# Fitting a minibinder to a PTS sugar transporter

How does a small protein hold on to a surface that is part oil and part charge? The target, a protein or domain from a Blautia PTS sugar transporter, offers hydrophobic helical side chains next to polar loops. A binder has to cover the first without stranding the second away from water.

Target sequence: MITRKIKIETISKVKDFVNEISKVDVNADLSNPDRRYIVDAKSILGILSLDISHVMNLTIYDEEKNAGKYEKIFEEFGVRDNN

Starting minibinder, 94 residues: SPLKLHFPDDFDPDEDNIALLERRFKEFLEDSDFTEEELRRLREGLRKERREVEEEYKDDPEKAQIYSGILRRAEDQIDAMLDEKIRERERERQ

In silico complex, binder last:
């Protein structure tokens, strides 16, 4: 499975995220860093129940070799590493 | 299969947390410039999600009622926004 750190930040960006994640033909989950927050990444109310102002983990249930299929999501919402 | 939840496991569905979620959904609808067609699609998606929640929590009817109620009221917010868009369109024709 593919796991990436993402940030949505604001409620106004949730529509853009849902539009992109809805194109993913496999299951995807979203969680806050403490791992207790696991919701369907395609559920708008699930997303809104999380703390979207903080970094989240996006899990896509696909093989890492297929990660290129999701590049637009990772580019648009991915968290930049500071190291 | 992976565990999927429509809400976080530690979401506390008390009145304050429900009110916060419902306010966030209203803000989401207002800030996202939805068309009528997009709102109808969103409403259909919420109806599917409500059915899934009722099946997922069939052995916990209190949670099923709470979570399906949140989804139903979200559908009601969409209906209100659709009604306003329809009234605005009709006003512009006059």
């Amino acid at each position: 499975m593919i796991t990436r750190k993402i940030k949505i930040e604001t409620i106004s960006k949730v529509k853009d995220f849902v539009n992109e994640i809805s194109k993913v033909d496999v299951n995807a989950d979203l969680s806050n860093p403490d791992r207790r927050y696991i919701v369907d990444a395609k559920s708008i109310l699930g997303i809104l129940s999380l703390d979207i102002s903080h970094v989240m983990n996006l899990t896509i249930y696909d093989e890492e070799k297929n990660a290129g299929k999701y590049e637009k999501i990772f580019e648009e919402f991915g968290v930049r590493d500071n190291n | 299969s992976p565990l999927k939840l429509h809400f976080p496991d530690d979401f506390d569905p008390d009145e304050d947390n429900i009110a916060l979620l419902e306010r966030r959904f209203k803000e989401f609808l207002e800030d996202s410039d939805f068309t009528e067609e997009e709102l109808r699609r969103l409403r259909e998606g919420l109806r599917k999600e409500r059915r899934e929640v009722e099946e997922e929590y069939k052995d916990d009817p209190e949670k099923a009622q709470i979570y399906s109620g949140i989804l139903r009221r979200a559908e009601d917010q969409i209906d209100a926004m659709l009604d306003e868009k329809i009234r605005e369109r009709e006003r512009e024709r006059q």

Nothing here is measured in a laboratory: all structures and binding effects are computational predictions. Each candidate mutates the binder and is compared with the baseline, the best design so far.

## 1. Leu5Tyr/Phe28Glu

Problem: What verdict would you predict for Leu5Tyr/Phe28Glu?

Solution: Unfavourable; predicted binding goes down. Phe28, in the binder's first helix, lies against target Ile11, Val14, Lys15, Ile44 and Leu48. Glutamate hydrogen-bonds to that lysine's backbone but loses Ile44 and Leu48, plausibly a poor trade on an oily surface. Tyr5 adds contact with target Ile38, and the two effects cannot be separated.

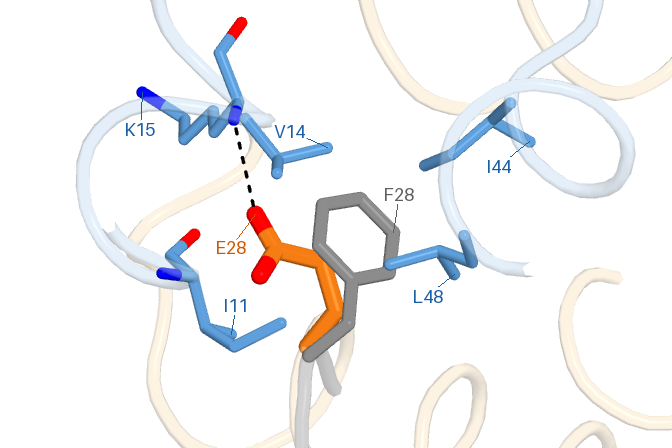
Phe28Glu beside target Ile11, Val14, Lys15, Ile44 and Leu48, with the old side chain gray, the new one orange and target residues blue. Each close-up shows one of several predicted models, with close polar atoms joined by dashes; some don't hold up in repeat predictions, and the text doesn't count them.

## 2. Glu27Pro/Glu49Lys

Problem: Is Glu27Pro/Glu49Lys expected to keep, gain or lose binding?

Solution: It is likely to lose a great deal. Position 27 nearly lets go of target Ile11, position 49 loses its hydrogen bond to target Ser43, and the binder shifts. Proline lacks a backbone NH and may also distort the first helix.

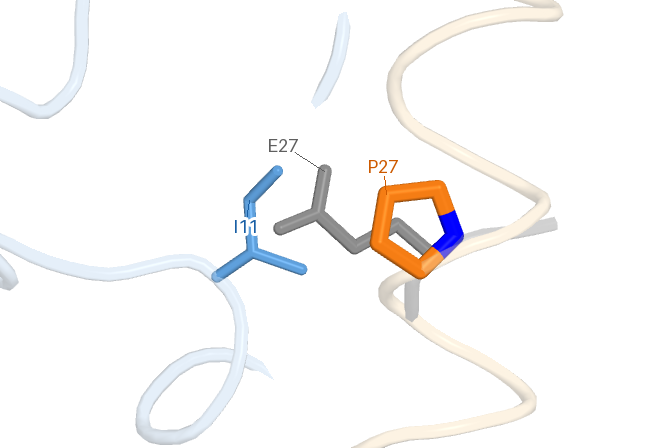
Glu27Pro beside target Ile11.

## 3. Leu21Gln

Problem: What is the predicted net effect of Leu21Gln?

Solution: A large loss in predicted binding. Leu21, in the first helix, rests on target Leu45, Leu48 and Ser49; with glutamine, no reliable bound arrangement emerges. A polar amide probably cannot replace hydrocarbon against these leucines.

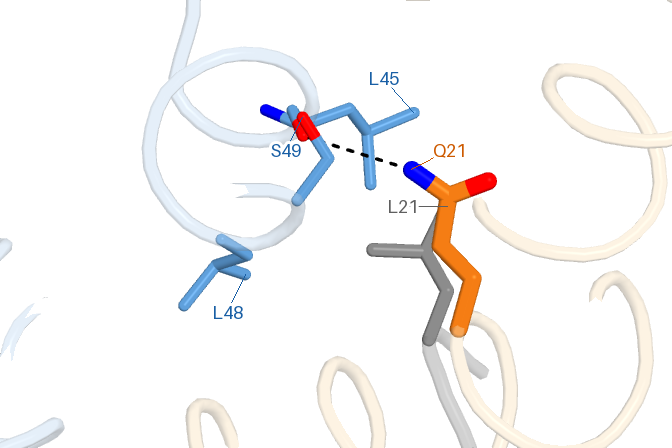
Leu21Gln beside target Leu45, Leu48 and Ser49.

## 4. Ser1Gly/His6Glu

Problem: How would you judge Ser1Gly/His6Glu for binding?

Solution: Favourable; predicted binding rises, and this becomes the baseline. Position 1 makes no lasting contact either way. His6 only grazes the target, whereas Glu6 hydrogen-bonds through the backbone to target Ser43. The binder shifts, and its Lys4 pairs backbone to backbone with target Ile44. These bonds may outweigh Glu6 sitting near the like-charged target Asp40, though neither mutation can take sole credit.

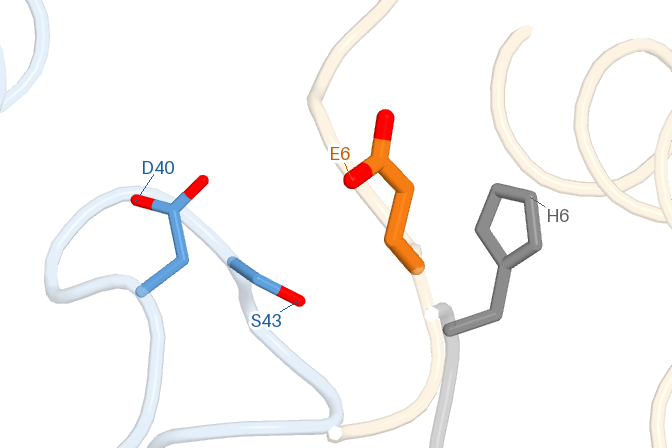
His6Glu near target Asp40 and Ser43, with the old binder laid onto the new pose.

## 5. Leu3Arg/Leu5Val/Phe34Lys

Problem: Should Leu3Arg/Leu5Val/Phe34Lys keep, gain or lose binding?

Solution: It is predicted to lose heavily, with no dependable docked structure. In the baseline, Leu3 touches target Ile44, Leu5 covers target Ile44 and Leu45, and Phe34 leans on target Lys15. Charging two of these loop residues and shortening the third probably removes too much hydrophobic cover.

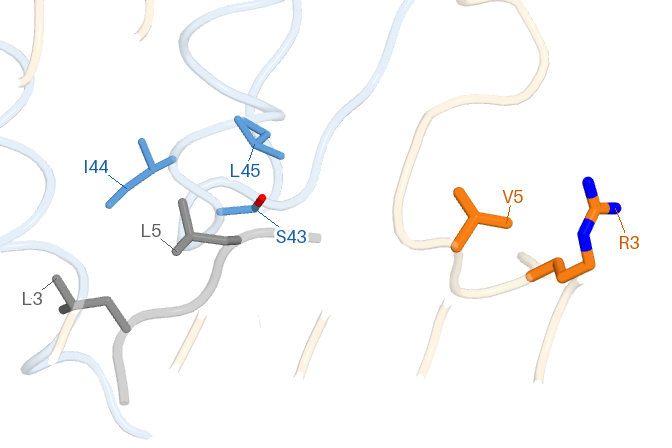
Leu5Val and Leu3Arg near target Ser43, Ile44 and Leu45, with the variant laid onto the earlier pose.

## 6. Phe34Leu/Leu71Met

Problem: What net change is expected from Phe34Leu/Leu71Met?

Solution: A large predicted loss. Leu34 still meets target Lys15, and position 71, in the third helix, still only brushes target Leu45. Binder Phe7 loses its hold on that leucine, but the contacts hardly explain so large a drop.

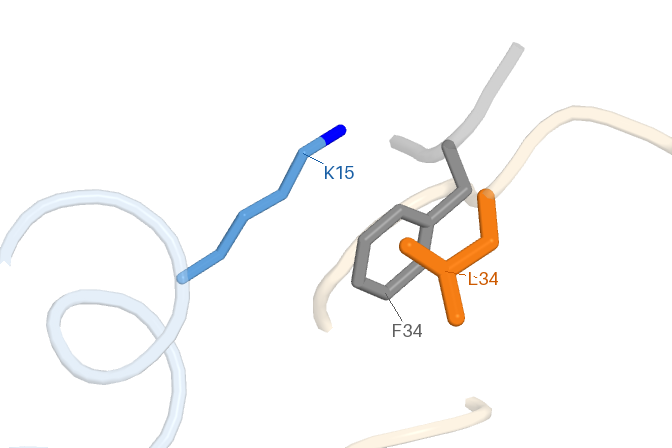
Phe34Leu beside target Lys15.

## 7. Leu5Phe

Problem: What verdict would you give Leu5Phe?

Solution: Favourable; predicted binding goes up, and the baseline takes on Phe5. Both side chains sit on target Ile44 and Leu45, but the broader ring may cover them more fully. Nearby, binder Leu21 gains contact with target Leu45 as binder Phe25 gives it up.

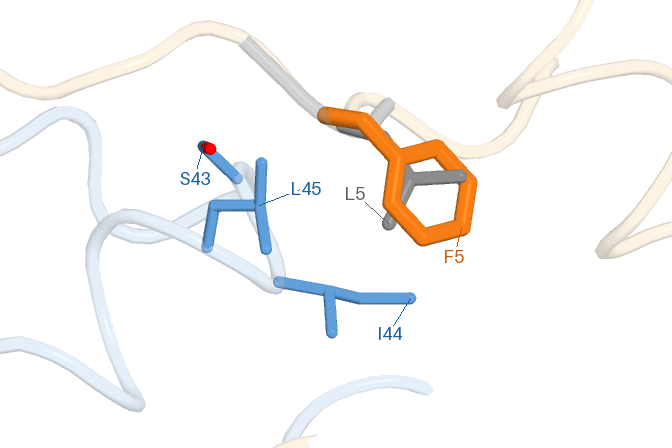
Leu5Phe beside target Ser43, Ile44 and Leu45.

## 8. Phe7Leu/Pro13Asp

Problem: Would you expect Phe7Leu/Pro13Asp to keep, gain or lose binding?

Solution: It is likely to lose binding. Leu7 only skims target Leu45, where Phe7 sat firmly. The binder moves, breaking the salt bridge from its Lys4 to target Asp40. Position 13 has no steady target contact, but removing a proline could loosen the binder's loop.

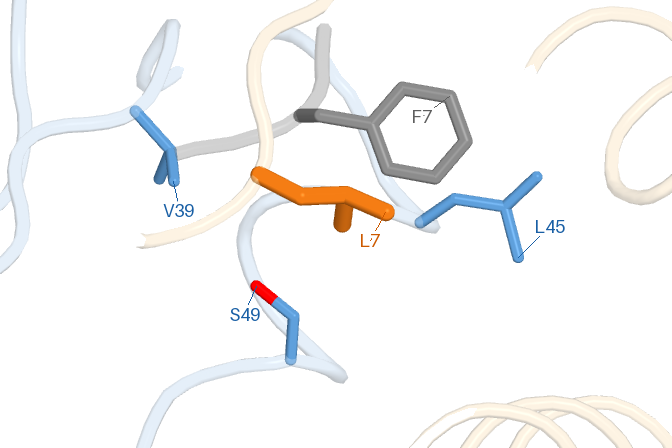
Phe7Leu near target Val39, Leu45 and Ser49, with the old binder laid onto the new pose.

## 9. Gly1Lys/Lys4Gln/Asp33Tyr

Problem: What is the net effect of Gly1Lys/Lys4Gln/Asp33Tyr?

Solution: Essentially none is predicted, so the baseline stays. Gln4 replaces the salt bridge to target Asp40 with a hydrogen bond and keeps the backbone pairing with target Ile44. Tyr33 adds a backbone hydrogen bond to target Lys15, while Lys1 finds no steady partner. The charge at position 4 may be dispensable, or its loss may be offset.

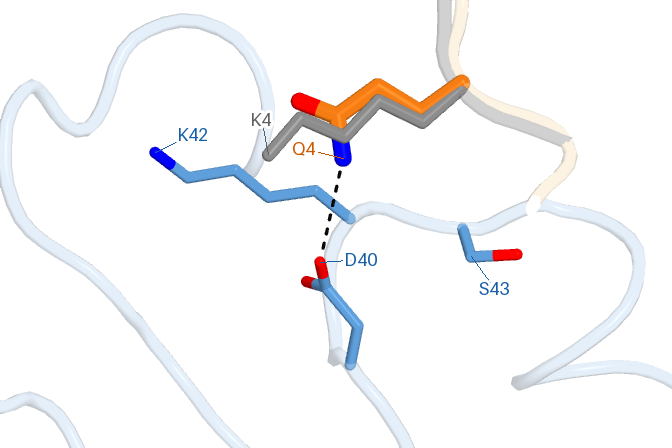
Lys4Gln beside target Asp40, Lys42 and Ser43.

## 10. Phe5Trp

Problem: What is your verdict on Phe5Trp?

Solution: Strongly unfavourable; predicted binding falls sharply. Tryptophan still lies on target Ile44 and Leu45, and new backbone bonds form nearby, but binder Phe25 loses target Ile44. The double ring may be too bulky here, although the contacts alone do not account for the fall.

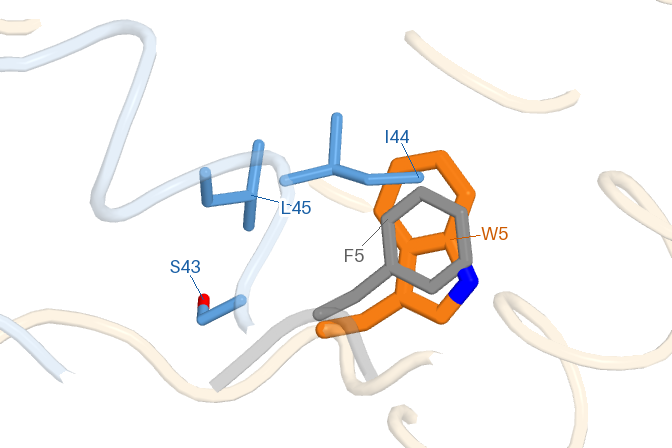
Phe5Trp beside target Ser43, Ile44 and Leu45.

## 11. Ala19Arg

Problem: Is Ala19Arg likely to keep, gain or lose binding?

Solution: It is predicted to keep it, and the baseline is unchanged. Position 19 is in the first helix, but neither residue engages the target, so the added charge presumably has little to act on.

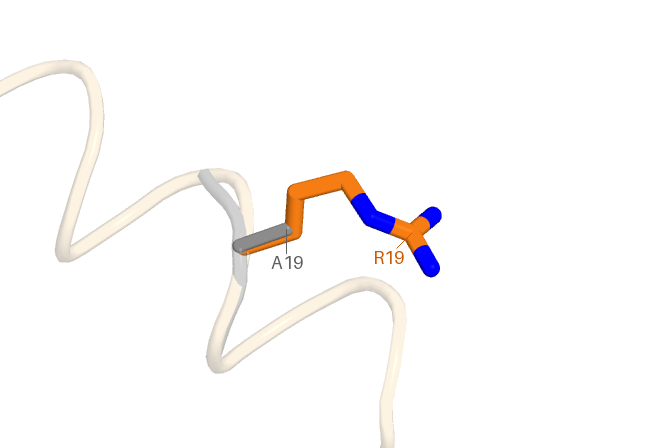
Ala19Arg, with no target residue close enough to draw.

## 12. Phe7Leu

Problem: What net effect does Phe7Leu have by itself?

Solution: No real change in predicted binding, and it is not carried forward here. Leucine keeps the contact with target Leu45, so an aromatic ring seems unnecessary. The loss in candidate 8 therefore points to Pro13Asp, alone or in combination.

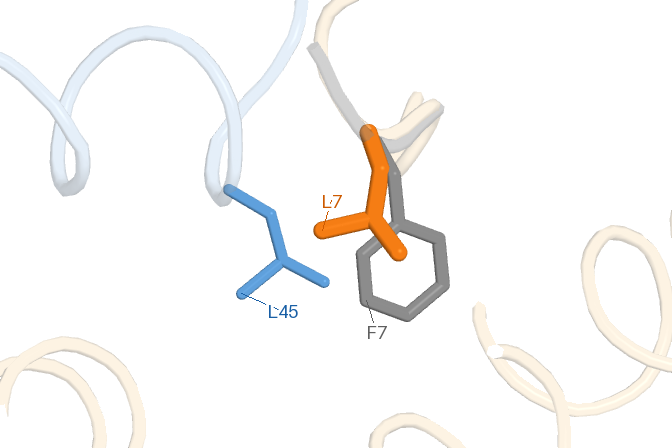
Phe7Leu beside target Leu45.

## 13. Glu15Asp

Problem: How would you rate Glu15Asp for binding?

Solution: Neutral; predicted binding is flat and the baseline stands. This first-helix residue keeps its negative charge and has no lasting target contact at either length.

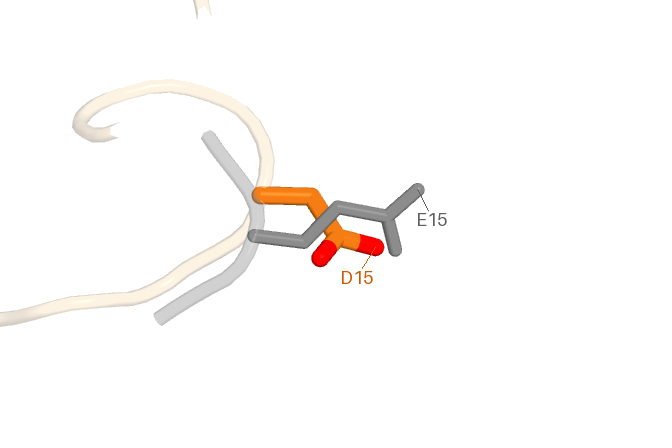
Glu15Asp, with no target residue near enough to show.

## 14. Gly1Tyr/Glu6Trp

Problem: Will Gly1Tyr/Glu6Trp keep, gain or lose binding?

Solution: A steep loss is predicted. Trp6 reaches target Leu45 but gives up the bond to target Ser43, and Tyr1 gains no steady contact. The binder shifts, and its Lys4 loses target Asp40, Lys42 and Ser43. The new oily contact apparently cannot make up for the disturbed polar ones.

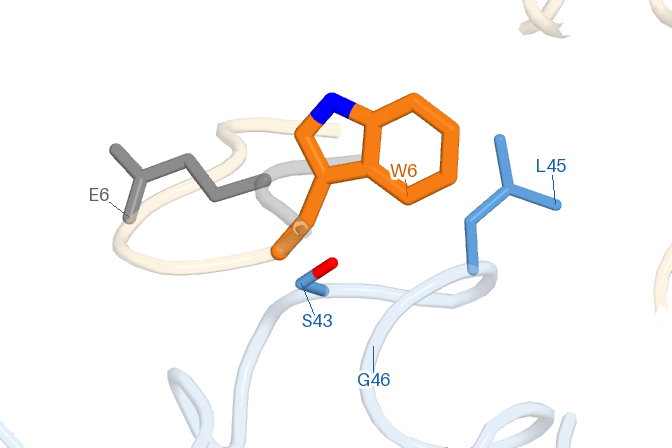
Glu6Trp near target Ser43, Leu45 and Gly46, with the old binder laid onto the new pose.

## 15. Phe11Leu

Problem: What is the net result of Phe11Leu?

Solution: No net effect is predicted, so Phe11 stays. Both loop side chains merely graze target Tyr37, which suggests that the ring contributes little to this baseline's interface.

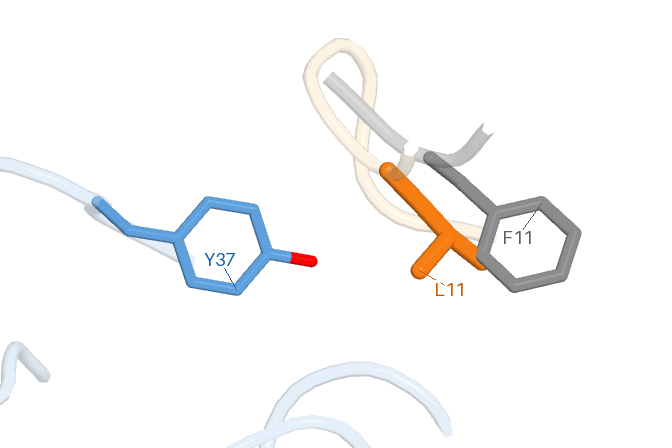
Phe11Leu beside target Tyr37.

## 16. Phe5Tyr/Pro8Ser

Problem: What verdict does Phe5Tyr/Pro8Ser earn?

Solution: Very unfavourable; predicted binding drops steeply. Tyr5 leaves target Ile44 and Leu45, while Ser8 keeps target Tyr37 but loses the proline's contacts with target Val39 and Gly46. The binder shifts and its Lys4 salt bridge breaks. Either a hydroxyl on an oily patch or a floppier loop could be responsible.

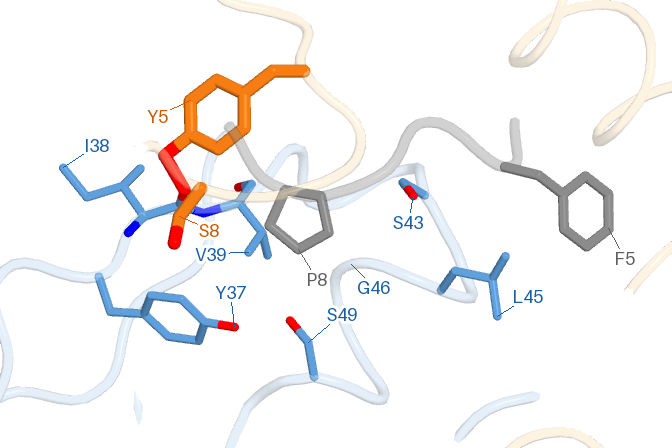
Pro8Ser and Phe5Tyr near target Tyr37, Val39, Leu45 and Gly46.

## 17. Leu3Met/Leu21Ala

Problem: Do you expect Leu3Met/Leu21Ala to keep, gain or lose binding?

Solution: It is likely to lose much of it. Met3 settles onto target Ile44, but Ala21 no longer reaches target Leu45 and Leu48, and binder Arg24 and Glu27 slip off target Ile11. Together with Leu21Gln, this suggests that position 21 needs both size and hydrophobicity.

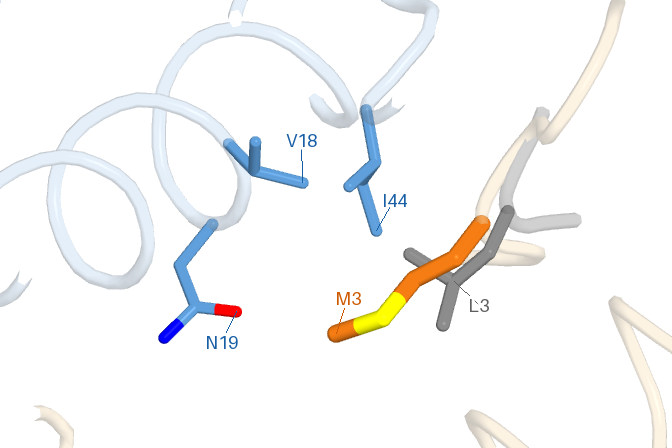
Leu3Met beside target Val18, Asn19 and Ile44.

## 18. Arg24Gly/Leu42Phe

Problem: What net effect follows from Arg24Gly/Leu42Phe?

Solution: A large loss in predicted binding. Arg24 lies along target Ile11 and Leu48 and hydrogen-bonds to the backbone of target Leu48 and Leu50. Glycine gives up nearly all of this and may weaken the first helix. It is the likelier cause, since position 42 only brushes target Ile44 either way.

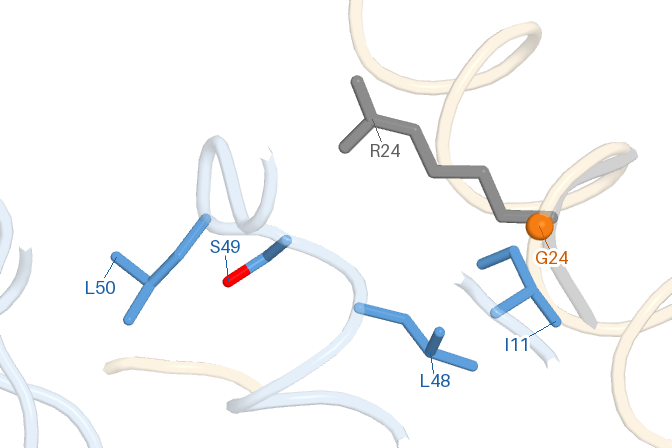
Arg24Gly beside target Ile11, Leu48, Ser49 and Leu50.

## 19. Phe7Leu/Ala19Arg/Glu54Ala

Problem: What verdict would you predict for Phe7Leu/Ala19Arg/Glu54Ala?

Solution: Favourable; predicted binding goes up, and all three mutations are kept. Leu7 holds target Leu45, while positions 19 and 54 have no steady target contact. Binder Phe11 gains target Ser49, and binder Phe25 regains target Leu45. The first two mutations are neutral singly, so Glu54Ala in the second helix, or the combination, may help indirectly; the contacts leave the reason open.

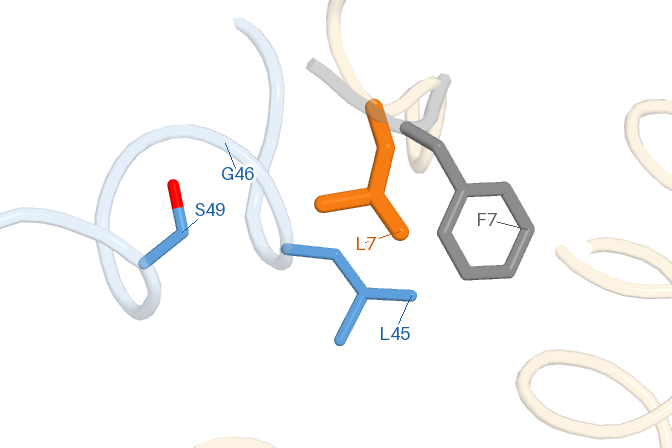
Phe7Leu beside target Leu45, Gly46 and Ser49.

## What this target wants

Candidate 19 is the best design overall. It carries Ser1Gly/Leu5Phe/His6Glu/Phe7Leu/Ala19Arg/Glu54Ala, has a confidently modelled interface, and is predicted to bind far better than the start.

Final sequence: GPLKFELPDDFDPDEDNIRLLERRFKEFLEDSDFTEEELRRLREGLRKERREVAEEYKDDPEKAQIYSGILRRAEDQIDAMLDEKIRERERERQ

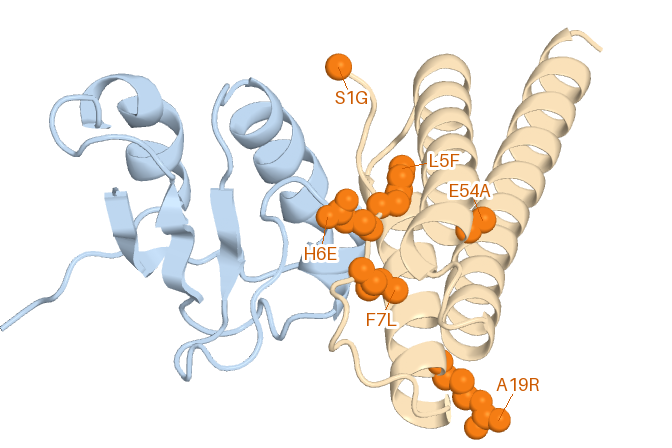
The final complex, with the target pale blue, the binder pale orange and side chains that differ from the start as orange spheres.

The predictions favour hydrophobic cover over target Ile11, Ile44, Leu45 and Leu48, supplied by binder Phe5, Leu21, Phe25 and Phe28. Position 5 does best with phenylalanine among the residues tried, while position 7 accepts leucine or phenylalanine.

Around that core, they favour polar partners. Binder Lys4 and Glu6 engage the target's Asp40-to-Ile44 stretch, partly through backbone bonds, and binder Arg24 bonds to the backbone of target Leu48 and Leu50. Binder Phe34 and Glu38 meet target Lys15 with a ring and an opposite charge, and binder Pro8 rests on target Tyr37 and Val39.

The predictions argue against a polar or small residue at binder position 21 and tryptophan at 5. With less certainty, because these mutations come in company, they also disfavour charge at 28, tryptophan at 6, glycine or proline in the first helix, and removing the loop prolines at 8 and 13.